Mutations in a nanobody designed against a CSD domain-containing protein

The target is a CSD domain-containing protein from Ligilactobacillus equi, with the sequence: MLTGTVSRFNSDKGFGFIELDGNKANPIFVYRSAIMTATRTLAKGQKVSFQVVRGLKNVQAVMVKPIED

The starting nanobody, numbered sequentially along its chain, is: QVQLVESGGGPVEAGGSLRLSCAASGRTDSIELMAWFRQAPGKEREFLSVLIYLIDITSIADSVKGRFTMSRDPAKITVYLQMNGLKPEDTAVYYCAAQTPSSDIPHGSRRAYDDWGQGTQVTVSS

In silico complex, binder last:
Amino acid sequence: MLTGTVSRFNSDKGFGFIELDGNKANPIFVYRSAIMTATRTLAKGQKVSFQVVRGLKNVQAVMVKPIED
Amino acid sequence: QVQLVESGGGPVEAGGSLRLSCAASGRTDSIELMAWFRQAPGKEREFLSVLIYLIDITSIADSVKGRFTMSRDPAKITVYLQMNGLKPEDTAVYYCAAQTPSSDIPHGSRRAYDDWGQGTQVTVSS
Repeated sequence: MLTGTVSRFNSDKGFGFIELDGNKANPIFVYRSAIMTATRTLAKGQKVSFQVVRGLKNVQAVMVKPIED
Repeated sequence: QVQLVESGGGPVEAGGSLRLSCAASGRTDSIELMAWFRQAPGKEREFLSVLIYLIDITSIADSVKGRFTMSRDPAKITVYLQMNGLKPEDTAVYYCAAQTPSSDIPHGSRRAYDDWGQGTQVTVSS
């Protein structure tokens, strides 16, 4: 399980980006559908745990969950 | 299922450099993560760096950022830790670790890794 911080989330379009802890150069794409919260939304600066998969167009974060600190 | 062998440790003067290697053998086709940890005397194992094979990306701990760099061999399951600007506080046993099955445990925790090397000693003199 990887950890990172949400750098951006577009609620209207249903996607965002996560910066992996210790590597800000390669933000990882996340769809709303991969967010494991009741609202399926994230806020900029939210710390998260996640896994990565290779999607059709890009590497994507999946099983994205908020974490404390 | 995976055997890991670290090498490249030894004595070095402060300000010096070392390059550690970790060669993996056995069921290497299922390795998802390779990581470096270290353990200084009297301390817990400290996460240093991870390579995520699926996306070919490395992450480095803030405590060594700018001084340590992780890399891999393109042809083998072998990872390296380049250590520059070494300080006496870097004196530790350095461990290589591998994760094969996915885990709910965050990658910075030693519990996230199934297989460990024996470690290689790095001793930085002032």

Every structure and every change in binding described here is computed rather than measured.

The first variant carries S102R in CDR3, where the binder's Ser102 only grazes Gln51 of the target. By the model's reckoning, it is a much stronger binder than the starting design, and it becomes the reference on which further mutations are made. Arg102 forms a hydrogen bond to the backbone of target Val52, and the binder's Ser103 gains a backbone hydrogen bond to target Gln51. The long arginine side chain probably carries a donor to a strand that serine cannot reach.

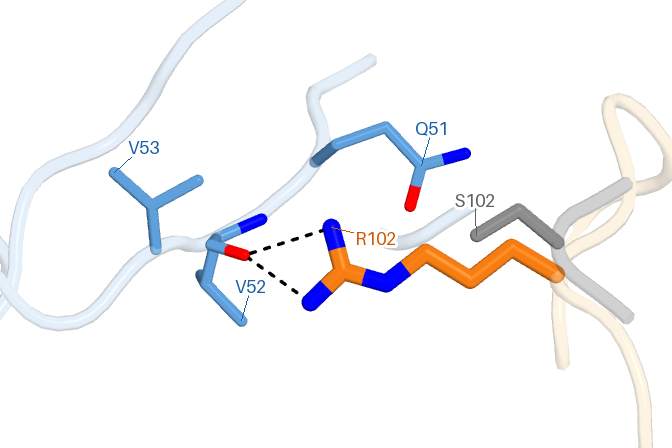
S102R beside target Gln51, Val52 and Val53, with the old side chain gray, the new one orange and the target's residues blue. Only one of the repeated predictions is pictured each time, with dashes for its possible hydrogen bonds; the text follows the consensus of the predictions, so the two can differ.

The next variant combines L33M in CDR1, I57T and T58V in CDR2, and H107Y in CDR3. The binder's Leu33 brushes target Leu2, Ile57 rests on target Asn26, and Thr58 bonds through its backbone to target Asn23. Its His107 lies against target Leu2 and shares a backbone hydrogen bond with target Met1. Relative to the reference, these mutations make the predicted interaction stronger, and all four are carried forward.

Tyr107 keeps the histidine's contacts, adds packing against target Leu20 and bonds to the backbone of target Asp21, while the binder's Ser59 loses contact with Leu20. Thr57 now rests on target Asn23, Val58 retains the backbone bond, and Met33 only skims target Met1 and Leu2. A ring with a hydroxyl plausibly suits two leucines beside an exposed backbone, although no mutation here can be credited individually.

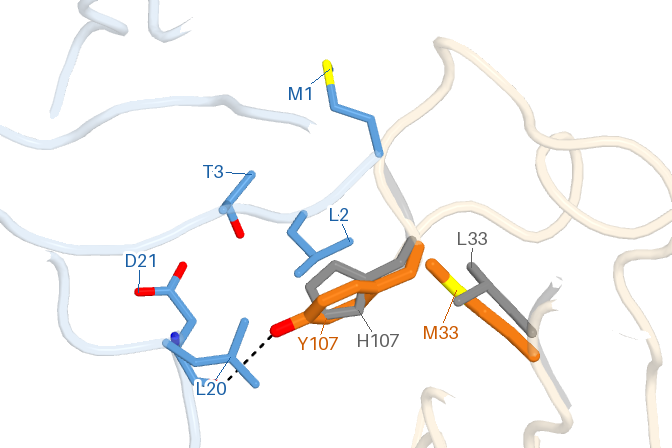
H107Y and L33M with target Met1, Leu2, Thr3, Leu20 and Asp21.

L54F alters CDR2, where the binder's Leu54 sits against target Val52 and Val53 and bonds through its backbone to target Arg54. This variant is predicted to bind far more weakly than the reference and is set aside. Phe54 contacts target Val52, Val53, Arg54 and Val59, but the nanobody adopts a different pose and the backbone bond is absent. Broader contact at one residue apparently does not compensate for the rearrangement.

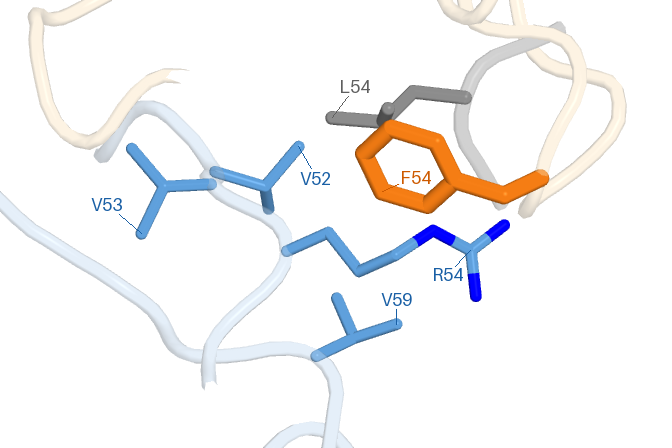
L54F with target Val52, Val53, Arg54 and Val59.

I52M and S59N in CDR2 are tested with P106W and Y107V in CDR3. The binder's Ile52 and Tyr107 both cover target Leu2 and Leu20, Ser59 touches target Gly22 and bonds to the Asp21 backbone, and Pro106 rests on target Met1. The model rates this variant a far weaker binder, so the reference stands. No reliable pose emerges from which to read new contacts. Valine lacks the reach and hydroxyl of tyrosine, but any of the four changes could be responsible.

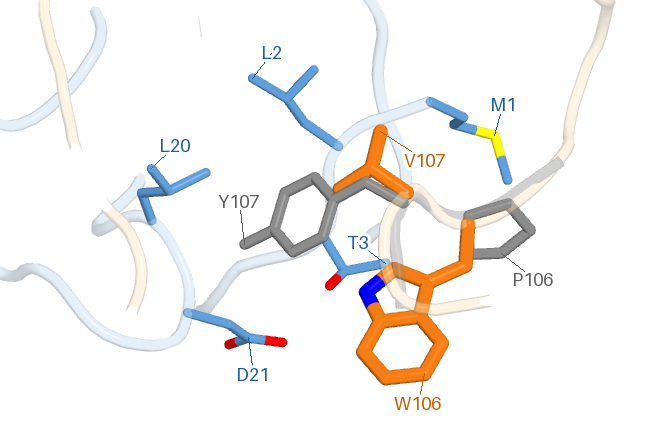
Y107V and P106W, placed on the reference pose, with target Met1, Leu2, Thr3, Leu20 and Asp21.

R102E, I105Y, P106H and Y107Q all fall in CDR3. The binder's Arg102 contacts target Gln51 and the Val52 backbone, while Ile105 and Tyr107 make backbone bonds to target Met1, against which Pro106 lies. Together the mutations make the computed interaction much weaker than in the reference, and they are dropped. The model cannot place this binder with confidence. Glutamate cannot donate the arginine's hydrogen bond, and three adjacent substitutions may also reshape the loop around the target's N-terminus.

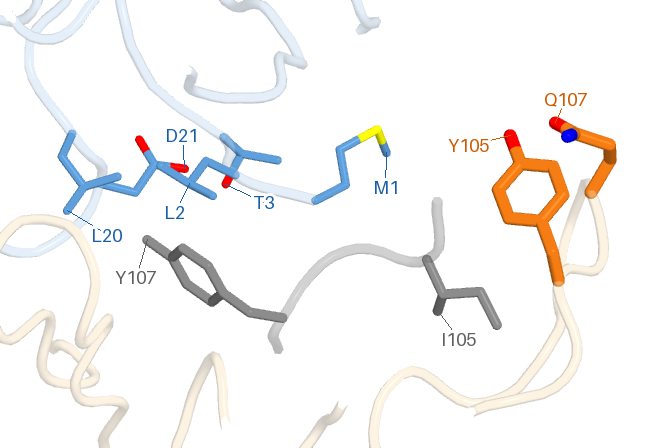
Y107Q and I105Y, placed on the reference pose, with target Met1, Leu2, Thr3, Leu20 and Asp21.

Another variant joins V58Y in CDR2 to Q99E, R102D and G108R in CDR3. The binder's Val58 bonds through its backbone to target Asn23, Gln99 grazes target Met1, Arg102 bonds to target Val52, and Gly108 has no lasting contact. This binder is expected to bind far more weakly than the reference and is not kept. Its position on the target is uncertain. Aspartate at 102 is short and offers no side-chain donor, a possible cause that cannot be separated from the other changes.

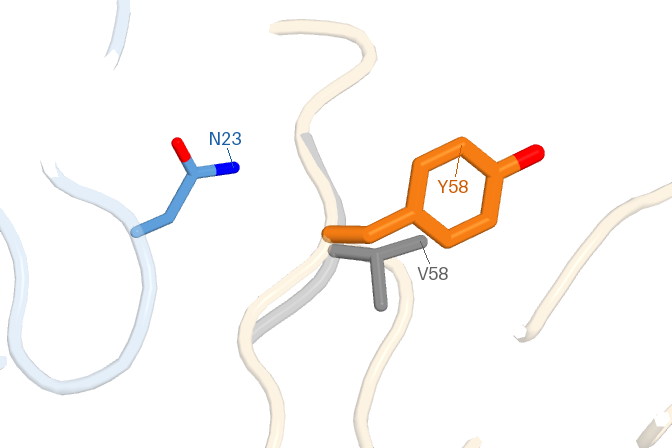
V58Y with target Asn23.

L54G removes the binder's leucine side chain that lies on target Val52 and Val53. By the model's estimate, the variant is a much weaker binder, and the reference is retained. The pose changes, and Gly54 makes no persistent contact with the target. Glycine offers the valines almost no nonpolar surface and may also loosen CDR2.

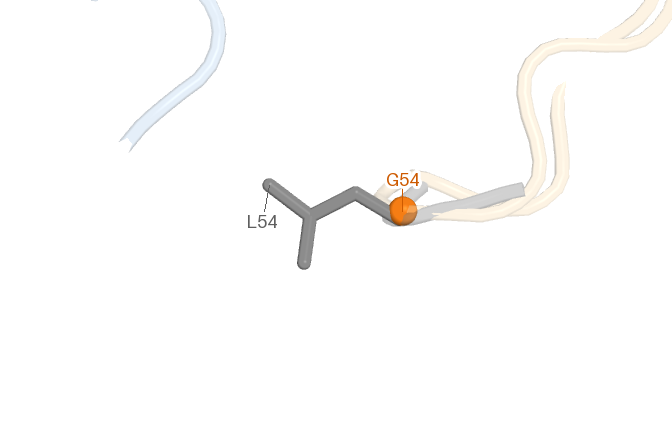
L54G, with the reference laid onto the variant's pose and no target residue near enough to be drawn.

S59H and Y107R replace two binder residues that bond to the backbone of target Asp21; Tyr107 also covers target Leu2 and Leu20. Relative to the reference, the pair greatly weakens the predicted interaction and is discarded. No dependable pose is found. Histidine may be too bulky beside target Gly22, or a charged arginine may suit the leucines poorly.

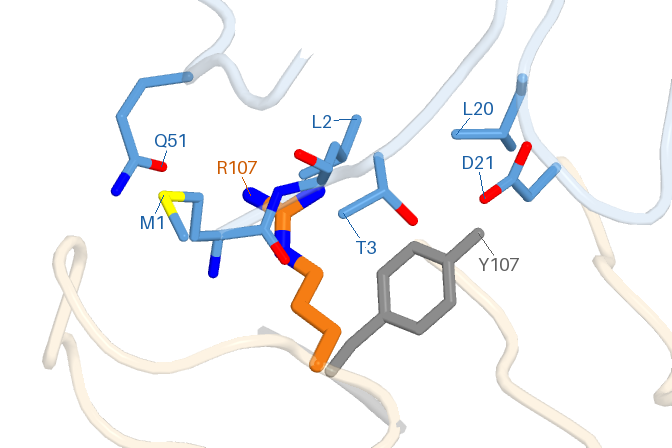
Y107R, placed on the reference pose, with target Met1, Leu2, Thr3, Leu20, Asp21 and Gln51.

I55K and V58I in CDR2 accompany D104T and P106F in CDR3. The binder's Ile55 nestles against target Val52 and Val59, Val58 bonds to target Asn23, Asp104 skims target Met1 and Gln51, and Pro106 touches Met1. In the model this variant binds much more weakly than the reference, which stays in place. The complex has no well-defined arrangement. Burying lysine against two valines would be costly, though this is only one candidate explanation.

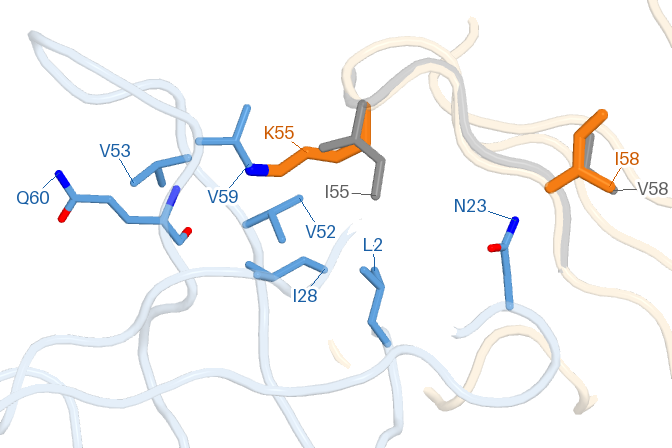
I55K and V58I, placed on the reference pose, with target Leu2, Asn23, Ile28, Val52, Val53, Val59 and Gln60.

R102H, S103E, D104H and Y107I again alter CDR3. The binder's Arg102 bonds to target Val52, Ser103 makes backbone bonds to target Met1 and Gln51, Asp104 lightly touches the same two residues, and Tyr107 covers the target's leucine pair. The variant is computed to be a far weaker binder than the reference and is rejected. It has no trustworthy pose. Histidine is shorter than arginine and isoleucine has no hydroxyl, so two side-chain hydrogen bonds may be lost together.

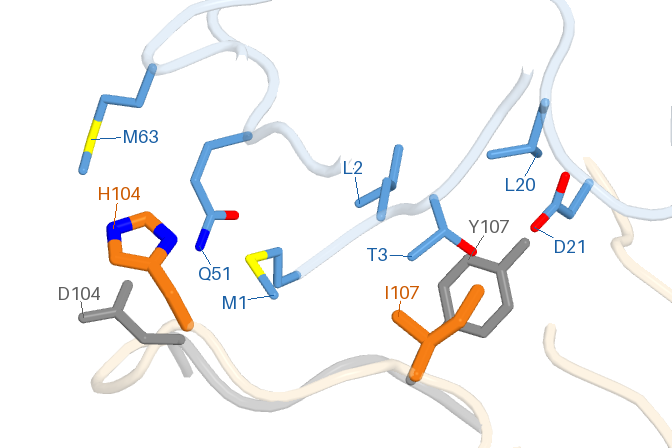
Y107I and D104H, placed on the reference pose, with target Met1, Leu2, Thr3, Leu20, Asp21, Gln51 and Met63.

S103E is then tested alone, at the binder's serine whose backbone links target Met1 and Gln51. Relative to the reference, it makes the modelled interaction far weaker and is not adopted. Again no pose can be assigned confidently. Although the serine's bonds involve its backbone, the side chain evidently matters, perhaps because a larger, charged group cannot fit where the loop lies close to the target. This mutation could by itself account for the preceding result.

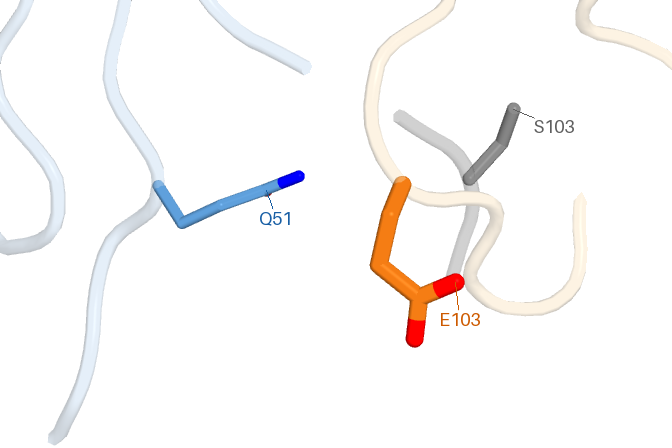
S103E, placed on the reference pose, with target Gln51.

I52H in CDR2 is combined with Q99H, R102S and S103E in CDR3. The binder's Ile52 lies on target Leu2 and Leu20, Gln99 brushes target Met1, and Arg102 and Ser103 engage the target strand at Gln51 and Val52. This variant is predicted to bind much more weakly than the reference and is abandoned. Its placement is unresolved. Because it both includes S103E and reverses S102R, it says little about either histidine.

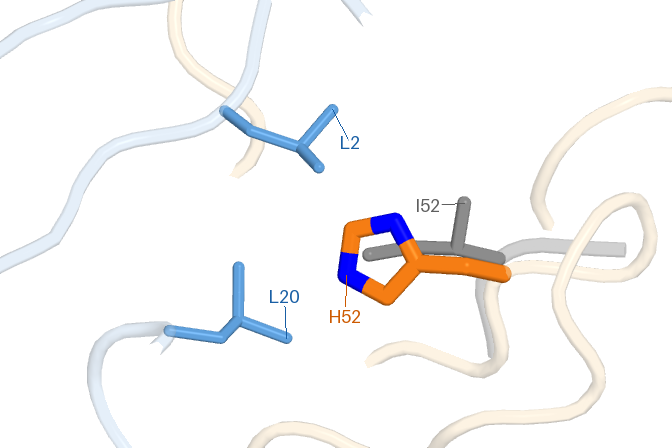
I52H, placed on the reference pose, with target Leu2 and Leu20.

R102K keeps the positive charge of the binder's arginine, which lies against target Gln51 and bonds to the Val52 backbone. By the model's reckoning, this variant is a weaker binder than the reference, so arginine stays. Lys102 only grazes those two residues and lacks the hydrogen bond, while the binder's Pro106 gains contact with target Thr3. Charge alone seems insufficient, and the reach and multiple donors of the guanidinium group probably matter.

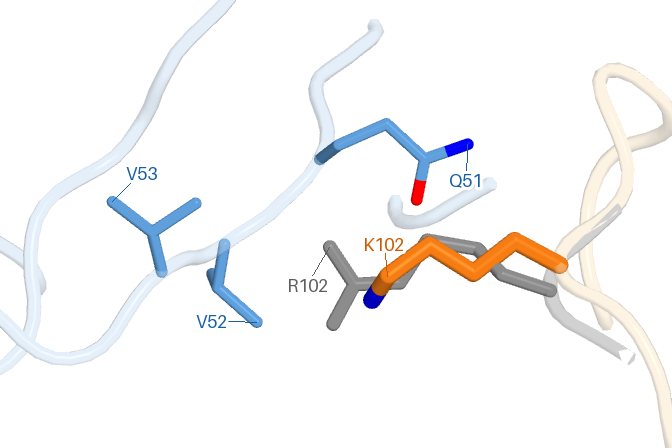
R102K with target Gln51, Val52 and Val53.

I52L and V58L in CDR2, with I105V and Y107I in CDR3, introduce only aliphatic residues. The binder's Ile52 and Tyr107 share the target's leucine pair, while Val58 and Ile105 make backbone bonds to target Asn23 and Met1, respectively. The set makes the predicted interaction much weaker than in the reference and is not retained. The model settles on no reliable pose. Three substitutions are conservative, which casts suspicion on the loss of tyrosine, although altered branching could also disturb the fit.

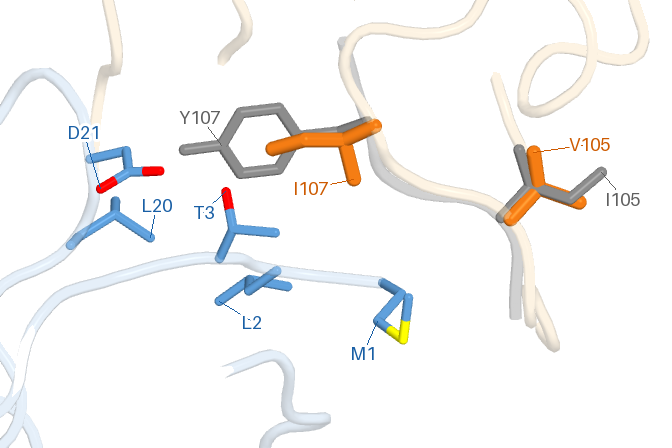
Y107I and I105V, placed on the reference pose, with target Met1, Leu2, Thr3, Leu20 and Asp21.

D29F in CDR1 is paired with L54F in CDR2. The binder's Asp29 has no regular contact with the target, whereas Leu54 lies on target Val52 and Val53 and bonds to target Arg54. This variant is predicted to bind more strongly than the reference and replaces it. Phe54 packs against all three residues and this time keeps the backbone bond to Arg54, and the binder's Pro106 gains contact with target Thr3. Phe29 remains out of steady contact. Since L54F alone fared much worse, the ring's value appears to depend on D29F, perhaps through loop conformation, but the contacts do not explain how.

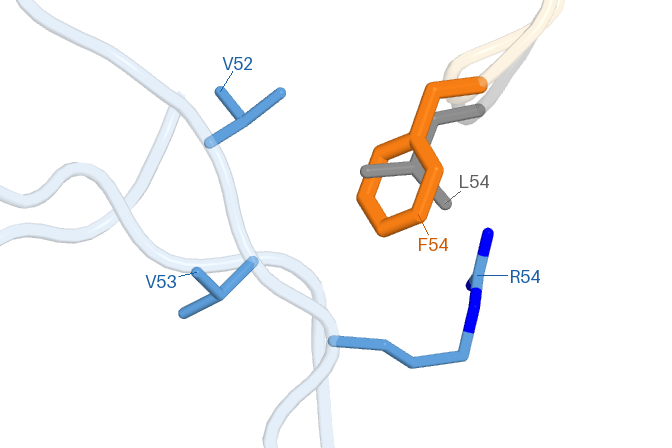
L54F with target Val52, Val53 and Arg54.

R102F replaces the binder's arginine, which in the new reference both rests on target Val52 and bonds to its backbone. Relative to that reference, it makes the computed interaction far weaker and is left out. Phe102 contacts target Leu56 instead, and the binder's Ser103 loses its bond to target Gln51. A ring without a donor apparently cannot hold CDR3 against this strand.

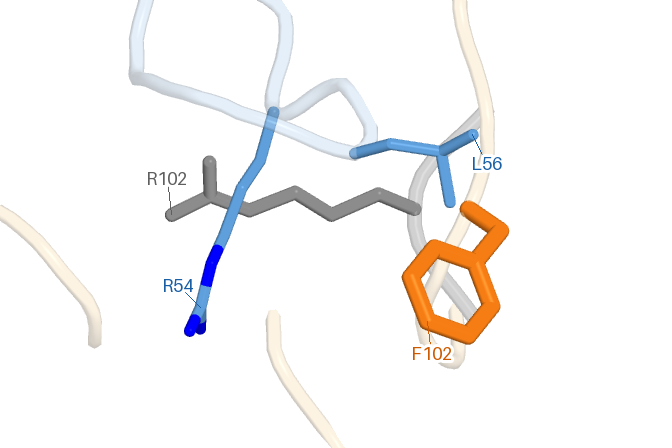
R102F, with the reference laid onto the variant's pose, beside target Arg54 and Leu56.

The best design overall carries D29F, L33M, L54F, I57T, T58V, S102R and H107Y. It is predicted to bind far more strongly than the starting nanobody, through a confidently modelled interface.

Its sequence is: QVQLVESGGGPVEAGGSLRLSCAASGRTFSIEMMAWFRQAPGKEREFLSVLIYFIDTVSIADSVKGRFTMSRDPAKITVYLQMNGLKPEDTAVYYCAAQTPRSDIPYGSRRAYDDWGQGTQVTVSS

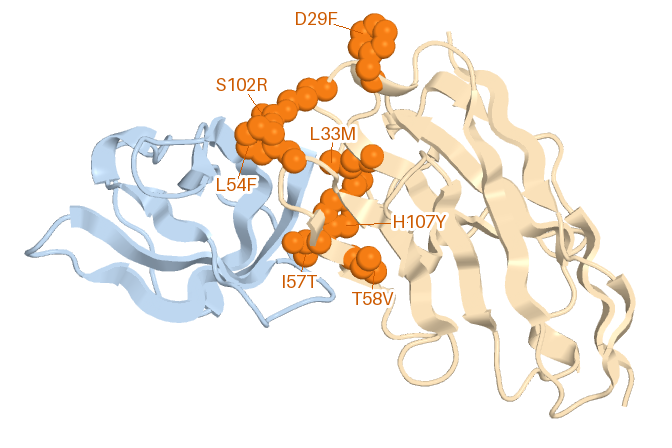
The final complex, with the target pale blue, the binder pale orange and the side chains that differ from the start shown as orange spheres.

The predictions favor a binder that covers this target's nonpolar strand residues while hydrogen bonding to its exposed backbone. In CDR3, they favor arginine at 102 to reach target Val52 and a small serine at 103, whose backbone, with those of Ile105 and Tyr107, holds target Met1. Tyrosine at 107 covers target Leu2 and Leu20 and bonds to Asp21, although it was only ever changed alongside other residues.

In CDR2, the favored design places hydrophobic side chains at 52, against the same leucines, at 55, against target Val59, and at 54, along target Val52 to Arg54. Position 54 takes leucine, or phenylalanine when Phe29 accompanies it. The binder's residues 57 to 60 follow the target's Asp21 to Asn23 loop, largely through hydrogen bonds involving backbone atoms. The predictions argue most directly against glycine at 54, glutamate at 103, and serine, lysine or phenylalanine at 102, and less conclusively against replacing Tyr107 or changing several contact residues at once.